The target is a DUF86 domain-containing protein from Thermoprotei.

Target sequence: MLLAKLLETIAAHVELLDEAARRGVDWGDTLSLYAVLHALQVHTQAVIDYLLRTCSLLGASVETPLACVQALQQRGLLEGGEADMLRRLIRFRNIVLHQYGSIDVERVKRVLEGRGYRDAALVVRRIHEMLREKGIEDP

Starting binder sequence: NNDDGDSEEEVIDMKMLQGRYFIAVVKALQKGDLKKLKKLLKEFKKVAKKAQKFANSFVKDEGKATQIFVDIVVKRLKQ

Backbone model:
């Protein structure tokens, strides 16, 4: 139930971010910038929450999202490229939380245009299918 | 856990609610549906204020971010 709700949130925000990337964003327009920023914050946190819940369900004793990525990689659930991408997204989320007065627009643009949010969502969906195949419950 | 003070169900429900209102607001903006947008913003502002009273730090911080976004949209509508 919790994992399914997180996937719903991720999918809804991927759809919004895909539309923004496809149409192009006026990065000089405050409303457009903050809409993308907010969507990325929600998406990124939902990805992080998914990872942390997965680690908990697998019995991994981790304290941080980065430690969770490490644990999933060590357990063979993430390939090196996937783990590196998720670490970059987690660092992005940490930076963005502290920038509500001085937004790093180039970093936001890079994540949107590079489709990092979409890549993260695909990895999360693959993990979800693996958990289902192994019969691991989603409470 | 003592740091949160909220039930897990309440945290999940608030995260879902904030997300659903955000998507609805963006869609109303894209369509130019000003009547629906104004109604949604009024409700989303209430949701943001409620989220900010949560003990869960993520829900609280998301509520603060939501309030900033709502204020930006409202300012744009006054132009």
């Amino acid at each position: 139930m919790l994992l399914a709700k997180l996937l719903e949130t991720i999918a809804a925000h991927v759809e919004l971010l895909d539309e923004a990337a496809r149409r192009g964003v006026d990065w000089g327009d405050t409303l457009s910038l903050y809409a993308v920023l907010h969507a990325l914050q929600v998406h990124t946190q939902a990805v992080i929450d998914y990872l942390l819940r997965t680690c908990s369900l697998l019995g991994a004793s981790v304290e941080t999202p980065l430690a969770c990525v490490q644990a999933l990689q060590q357990r063979g659930l993430l390939e090196g490229g996937e783990a590196d991408m998720l670490r970059r997204l987690i660092r992005f989320r940490n930076i963005v939380l502290h920038q509500y007065g001085s937004i790093d627009v180039e970093r936001v643009k890079r994540v949107l245009e590079g489709r990092g949010y979409r890549d993260a969502a695909l990895v999360v969906r693959r993990i979800h299918e693996m958990l289902r195949e192994k019969g691991i419950e989603d409470p | 856990n003592n740091d949160d003070g909220d039930s897990e169900e309440e945290v999940i429900d608030m995260k879902m609610l904030q997300g659903r209102y955000f998507i609805a607001v963006v869609k109303a903006l894209q369509k130019g549906d000003l009547k629906k947008l104004k109604k949604l913003l009024k409700e989303f502002k209430k949701v943001a204020k409620k989220a900010q009273k949560f003990a869960n730090s993520f829900v609280k911080d998301e509520g603060k971010a939501t309030q900033i976004f709502v204020d930006i949209v409202v300012k744009r509508l006054k132009q």

Every structure and outcome described here is a computed prediction, and none is a measurement.

What happens when the binder takes the mutation K15→N in helix 1?

It ranks worse than the starting design. K15 forms a salt bridge with target D49, whereas the shorter, neutral asparagine only grazes target V42. Other contacts shift in both directions, but the missing charge pair is the likeliest cause. The starting design remains the parent sequence, the best so far and the basis for the next step.

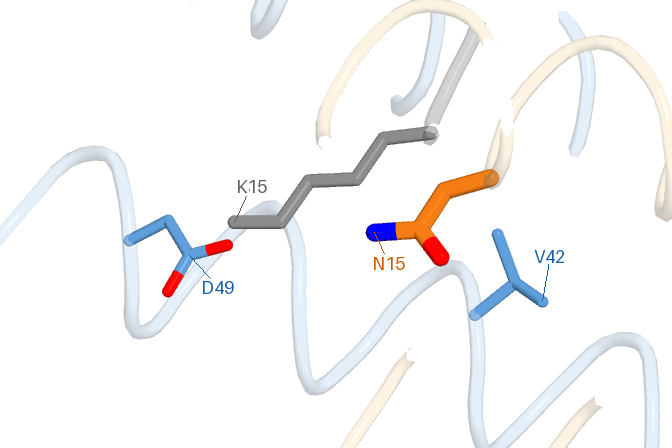
K15→N is shown with target V42 and D49, with the old side chain in gray, the new one in orange and target residues in blue. Throughout, dashed lines are the polar contacts of just the one model drawn; the text follows the consensus of the predictions, so the two can differ.

How does S7→D fare, in the loop before binder helix 1?

Predicted binding is much weaker. S7 has no consistent contact with the target, yet the variant cannot be placed reliably on it. The contacts do not explain this result.

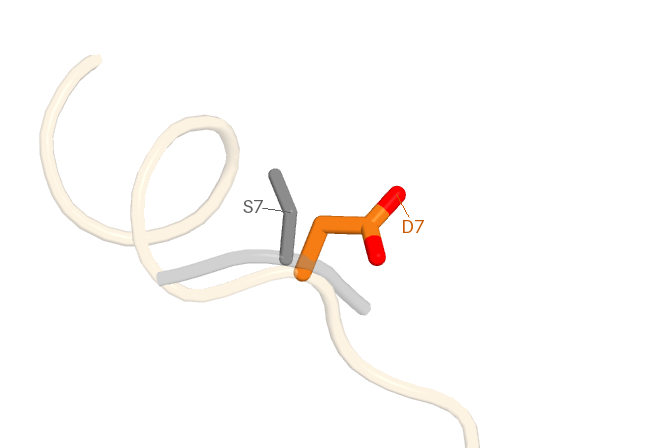
S7→D is overlaid on the parent pose, with no target residue near enough to draw.

What does the charge reversal R76→E do in binder helix 3?

It is predicted to impair binding severely. R76 pairs with target D29 and rests against target L31, while the variant has no dependable pose. Glutamate would face a like charge, probably turning attraction into repulsion.

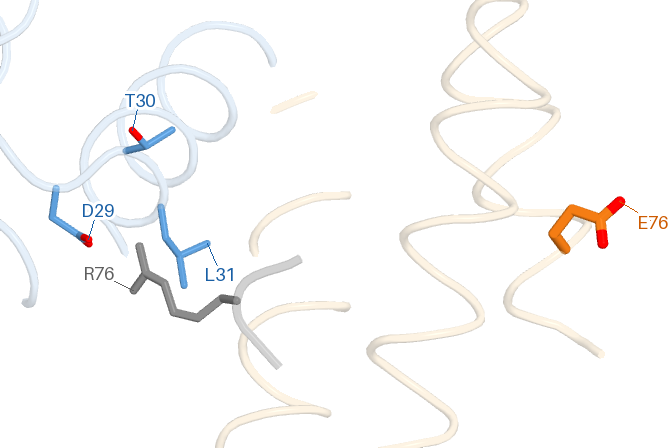
R76→E is overlaid on the parent pose beside target D29, T30 and L31.

And F22→I, which exchanges one hydrophobic residue for another in binder helix 1?

This step ranks far worse. The phenylalanine ring lies among target H13, L16, A35, H38 and A39, bridging separate helical stretches. With isoleucine, no convincing complex emerges. The smaller, branched side chain probably cannot cover the same surface.

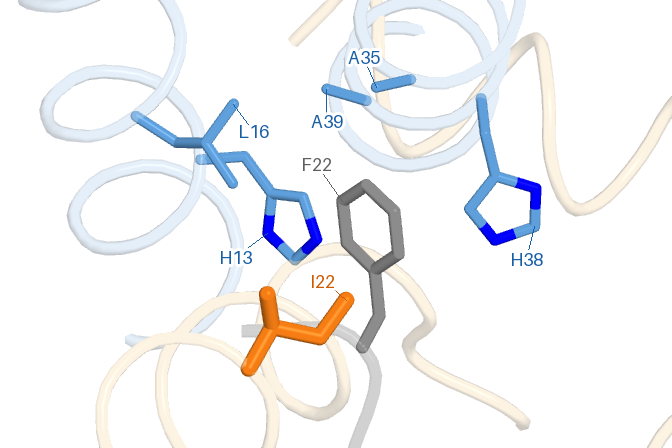
F22→I appears on the parent pose with target H13, L16, A35, H38 and A39.

What follows from I72→E in binder helix 3?

Predicted binding is weaker. Glutamate touches target T30, L31 and Y34, just as isoleucine does, so the difference seems to be chemical. A carboxylate against this largely nonpolar patch would give up water without gaining a positive partner.

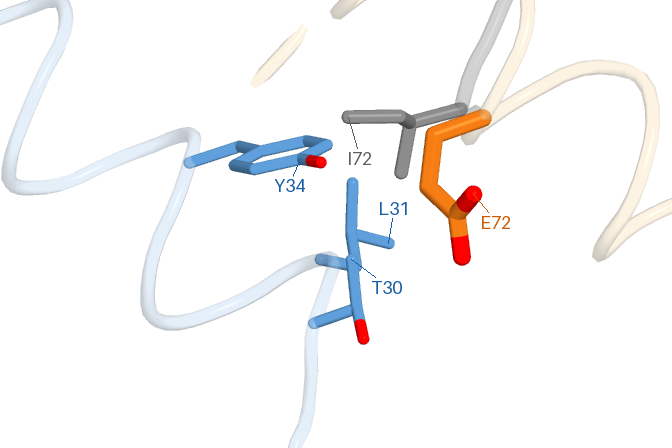
I72→E is shown against target T30, L31 and Y34.

How does the binder respond to L29→D in helix 1?

The variant ranks far worse. Binder L29 makes a hydrophobic contact with target L31, and with aspartate the binder's placement becomes uncertain. A short, charged side chain is presumably a poor cover for that leucine.

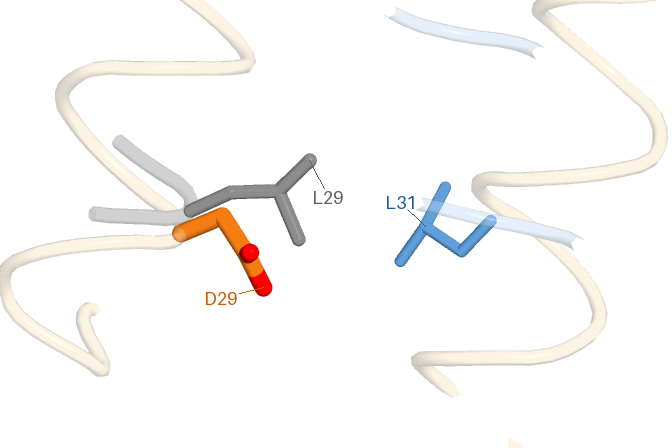
L29→D is overlaid on the parent pose next to target L31.

What is the effect of V26→L, a small enlargement in binder helix 1?

The mutation is predicted to impair binding. Both side chains reach target L16, but in the variant binder I23 loses its contact with that residue, and binder M16 parts from target E8. The extra bulk may nudge the helix out of its close fit.

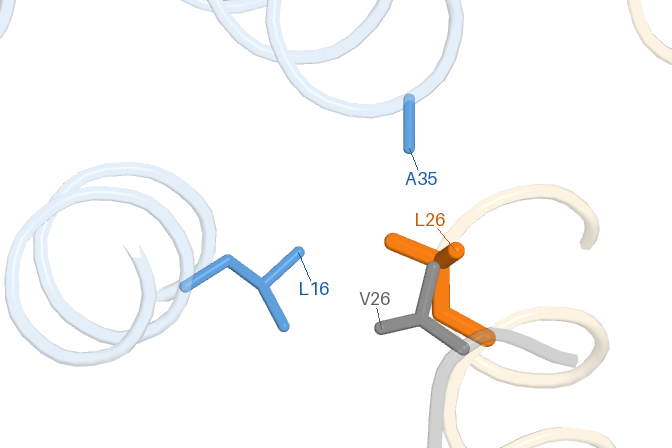
V26→L is shown with target L16 and A35.

Where does M16→H, also in binder helix 1, leave the design?

It ranks about the same. Methionine touches target K5 and E8, while histidine keeps only K5. Binder K15 gains a contact with target Q45, but binder I12 leaves target K5 and the salt bridge from binder R20 to target E8 disappears. These shifts apparently have little net effect, and the parent sequence is still the starting design.

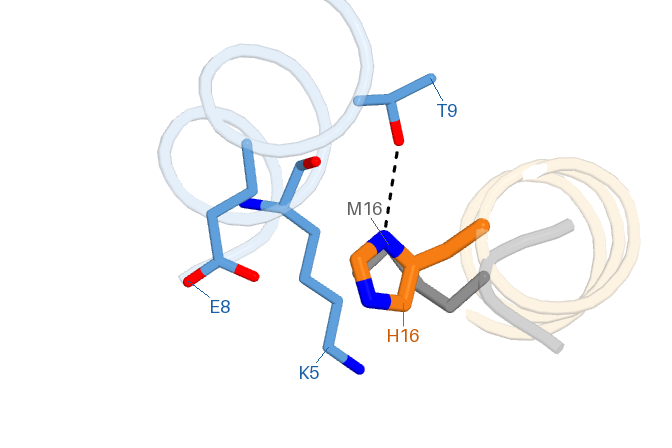
M16→H is shown with target K5, E8 and T9.

What comes of E62→H in binder helix 3?

Predicted binding is much stronger, and the mutation enters the parent sequence. Glutamate only brushes target H38 and V42. Histidine hydrogen-bonds to target H38 and Q41 and fits against both, as well as V42. Its mostly neutral ring can donate or accept hydrogen bonds and offers a flat face, which probably suits this mixed polar and nonpolar patch better than a carboxylate does.

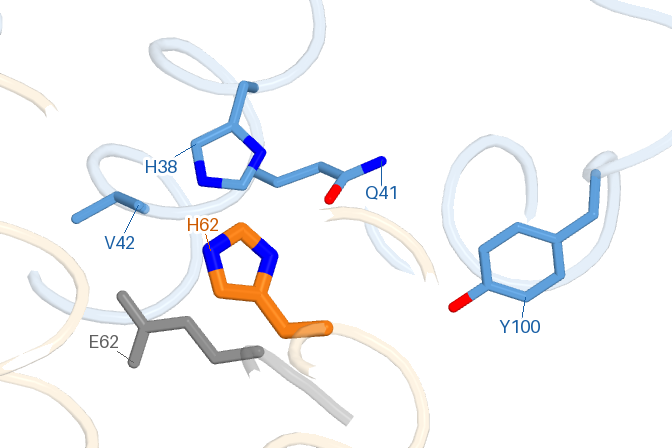
E62→H is shown with target H38, Q41, V42 and Y100.

With H62 in place, what does A65→G do in the same binder helix?

It ranks far worse than the new parent sequence. A65 makes only light contact with target H38, Q41 and Y100, yet the glycine variant finds no reliable pose. Alanine favors a helix and glycine loosens one, so the cost may lie mainly in the binder's backbone.

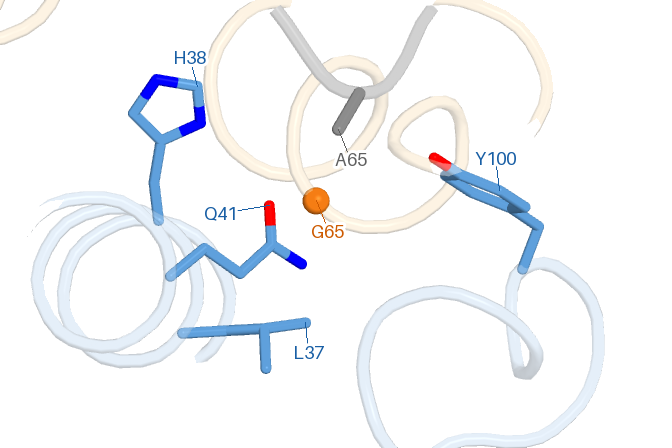
A65→G appears on the parent pose with target L37, H38, Q41 and Y100.

What about T66→H, at the next binder position?

This mutation is predicted to impair binding greatly. In the parent sequence, T66 hydrogen-bonds to target H38, and with histidine the complex is no longer well defined. There may be too little room for another ring so near target H38 and binder H62.

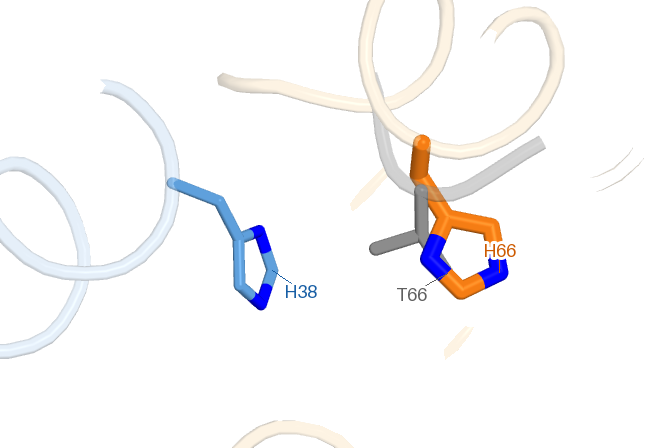
T66→H is shown beside target H38.

How does I72→P fare in binder helix 3?

The design ranks far worse. Isoleucine lies against target T30, L31 and Y34, whereas the proline variant has no trustworthy placement. Like glutamate earlier, proline probably matches this patch poorly. It also lacks the backbone NH needed for helical hydrogen bonding and may kink the helix.

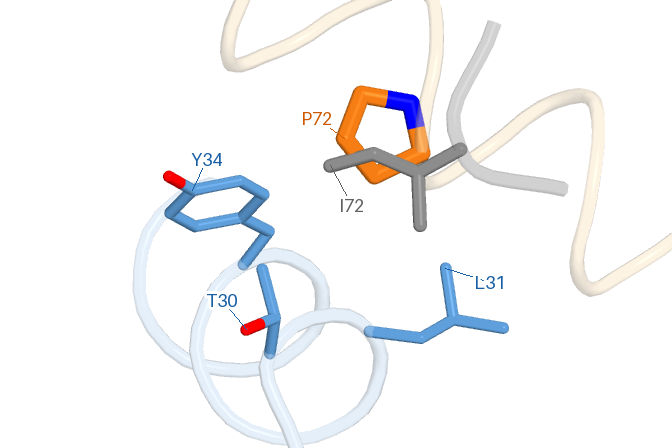
I72→P is shown with target T30, L31 and Y34.

What happens with I12→R in binder helix 1?

Predicted binding is much weaker. Arginine keeps isoleucine's contact with target L2, but binder R20 loses its salt bridge to target E8 and binder H62 its hydrogen bond to target Q41. Fitting a long, charged residue against a leucine may shift the binder enough to disturb distant contacts.

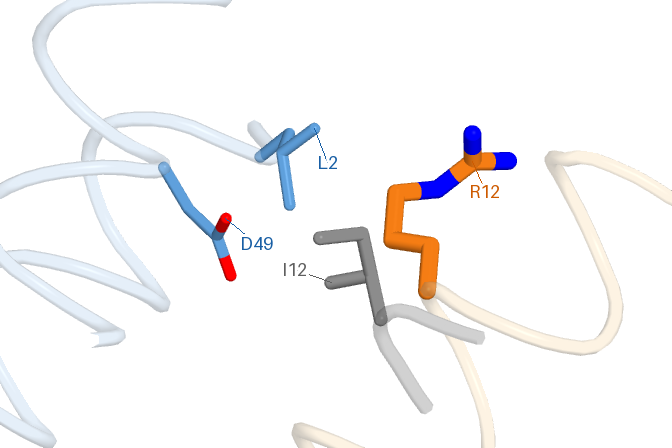
I12→R is shown with target L2 and D49.

What does M16→V bring to binder helix 1?

It ranks better, and V16 joins H62 in the parent sequence. Valine touches target K5, as methionine does in this background. The gains are nearby: binder E8 and E9 now meet target L2, and binder I12 reaches target L6. Being more compact than methionine or histidine, valine may let this end of the helix settle closer, although histidine was tried on a different parent sequence.

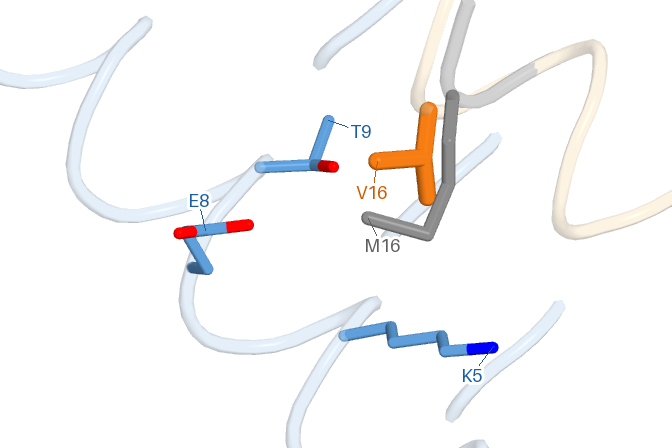
M16→V is shown with target K5, E8 and T9.

How does F58→D in binder helix 3 turn out?

It is predicted to improve binding and is carried forward. Phenylalanine rests against target Q45 and L97, while aspartate only skims target Q45 and R93. Binder E8 also loses target L2, and binder H62 gives up its hydrogen bond and packing with target H38. These losses do not explain the gain. Attraction to the positive R93 is possible, but no salt bridge appears.

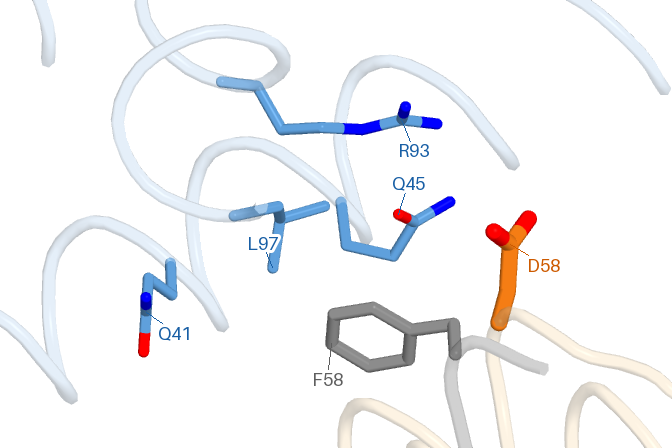
F58→D is shown with target Q41, Q45, R93 and L97.

What results from T66→S in binder helix 3?

Predicted binding is essentially unchanged, so the parent sequence keeps threonine. By this step T66 is only in glancing contact with target H38, and serine behaves alike. Taken with the histidine result, this suggests that small size matters more here than threonine's methyl group.

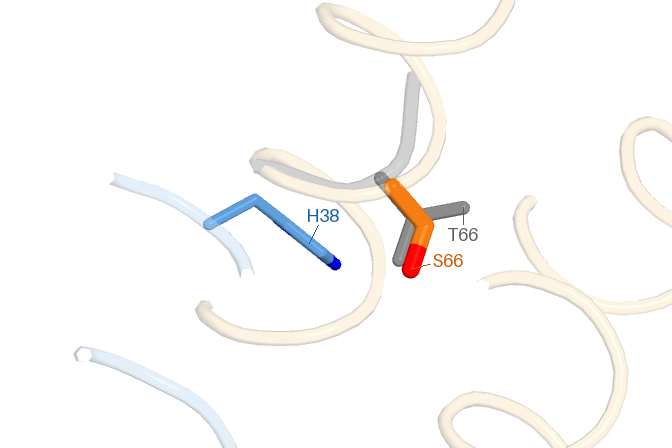
T66→S is shown beside target H38.

Which design ranks best overall?

It combines E62→H, M16→V and F58→D, ranks far better than the start, and has a confidently predicted interface.

Final binder sequence: NNDDGDSEEEVIDMKVLQGRYFIAVVKALQKGDLKKLKKLLKEFKKVAKKAQKFANSDVKDHGKATQIFVDIVVKRLKQ

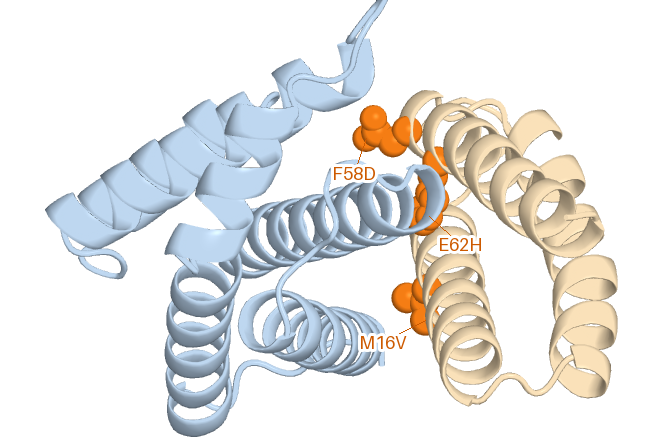
The whole final complex is shown with the target in pale blue, the binder in pale orange and the side chains that differ from the start as orange spheres.

What does this target want from a binder?

The predictions favor a hydrophobic face on helices 1 and 3. Binder position 22 does best with its aromatic ring among target H13, L16, A35, H38 and A39, supported by binder I23 and a compact V26. Binder L29, I68, F69 and I72 cover the patch around target L31 and Y34, and binder I12 lies on target L2 and L6.

Around that face, the modelled interface pairs opposite charges: binder E8 with target R53, binder D13 with target K5, binder K15 with target D49, binder R20 with target E8, and binder R76 with target D29. Only K15 and R76 are probed directly, and both favor keeping the positive residue.

Among the residues tried, the predictions prefer valine at binder position 16, aspartate at 58, alanine at 65 and a small hydroxyl side chain at 66. Histidine at 62 brings the largest gain, although in the final complex it rests on target V42 without its earlier hydrogen bonds. They disfavor the charges tried at hydrophobic positions 12, 29 and 72, extra bulk at 26 or 66, aspartate at 7, and helix-weakening residues such as glycine at 65 or proline at 72.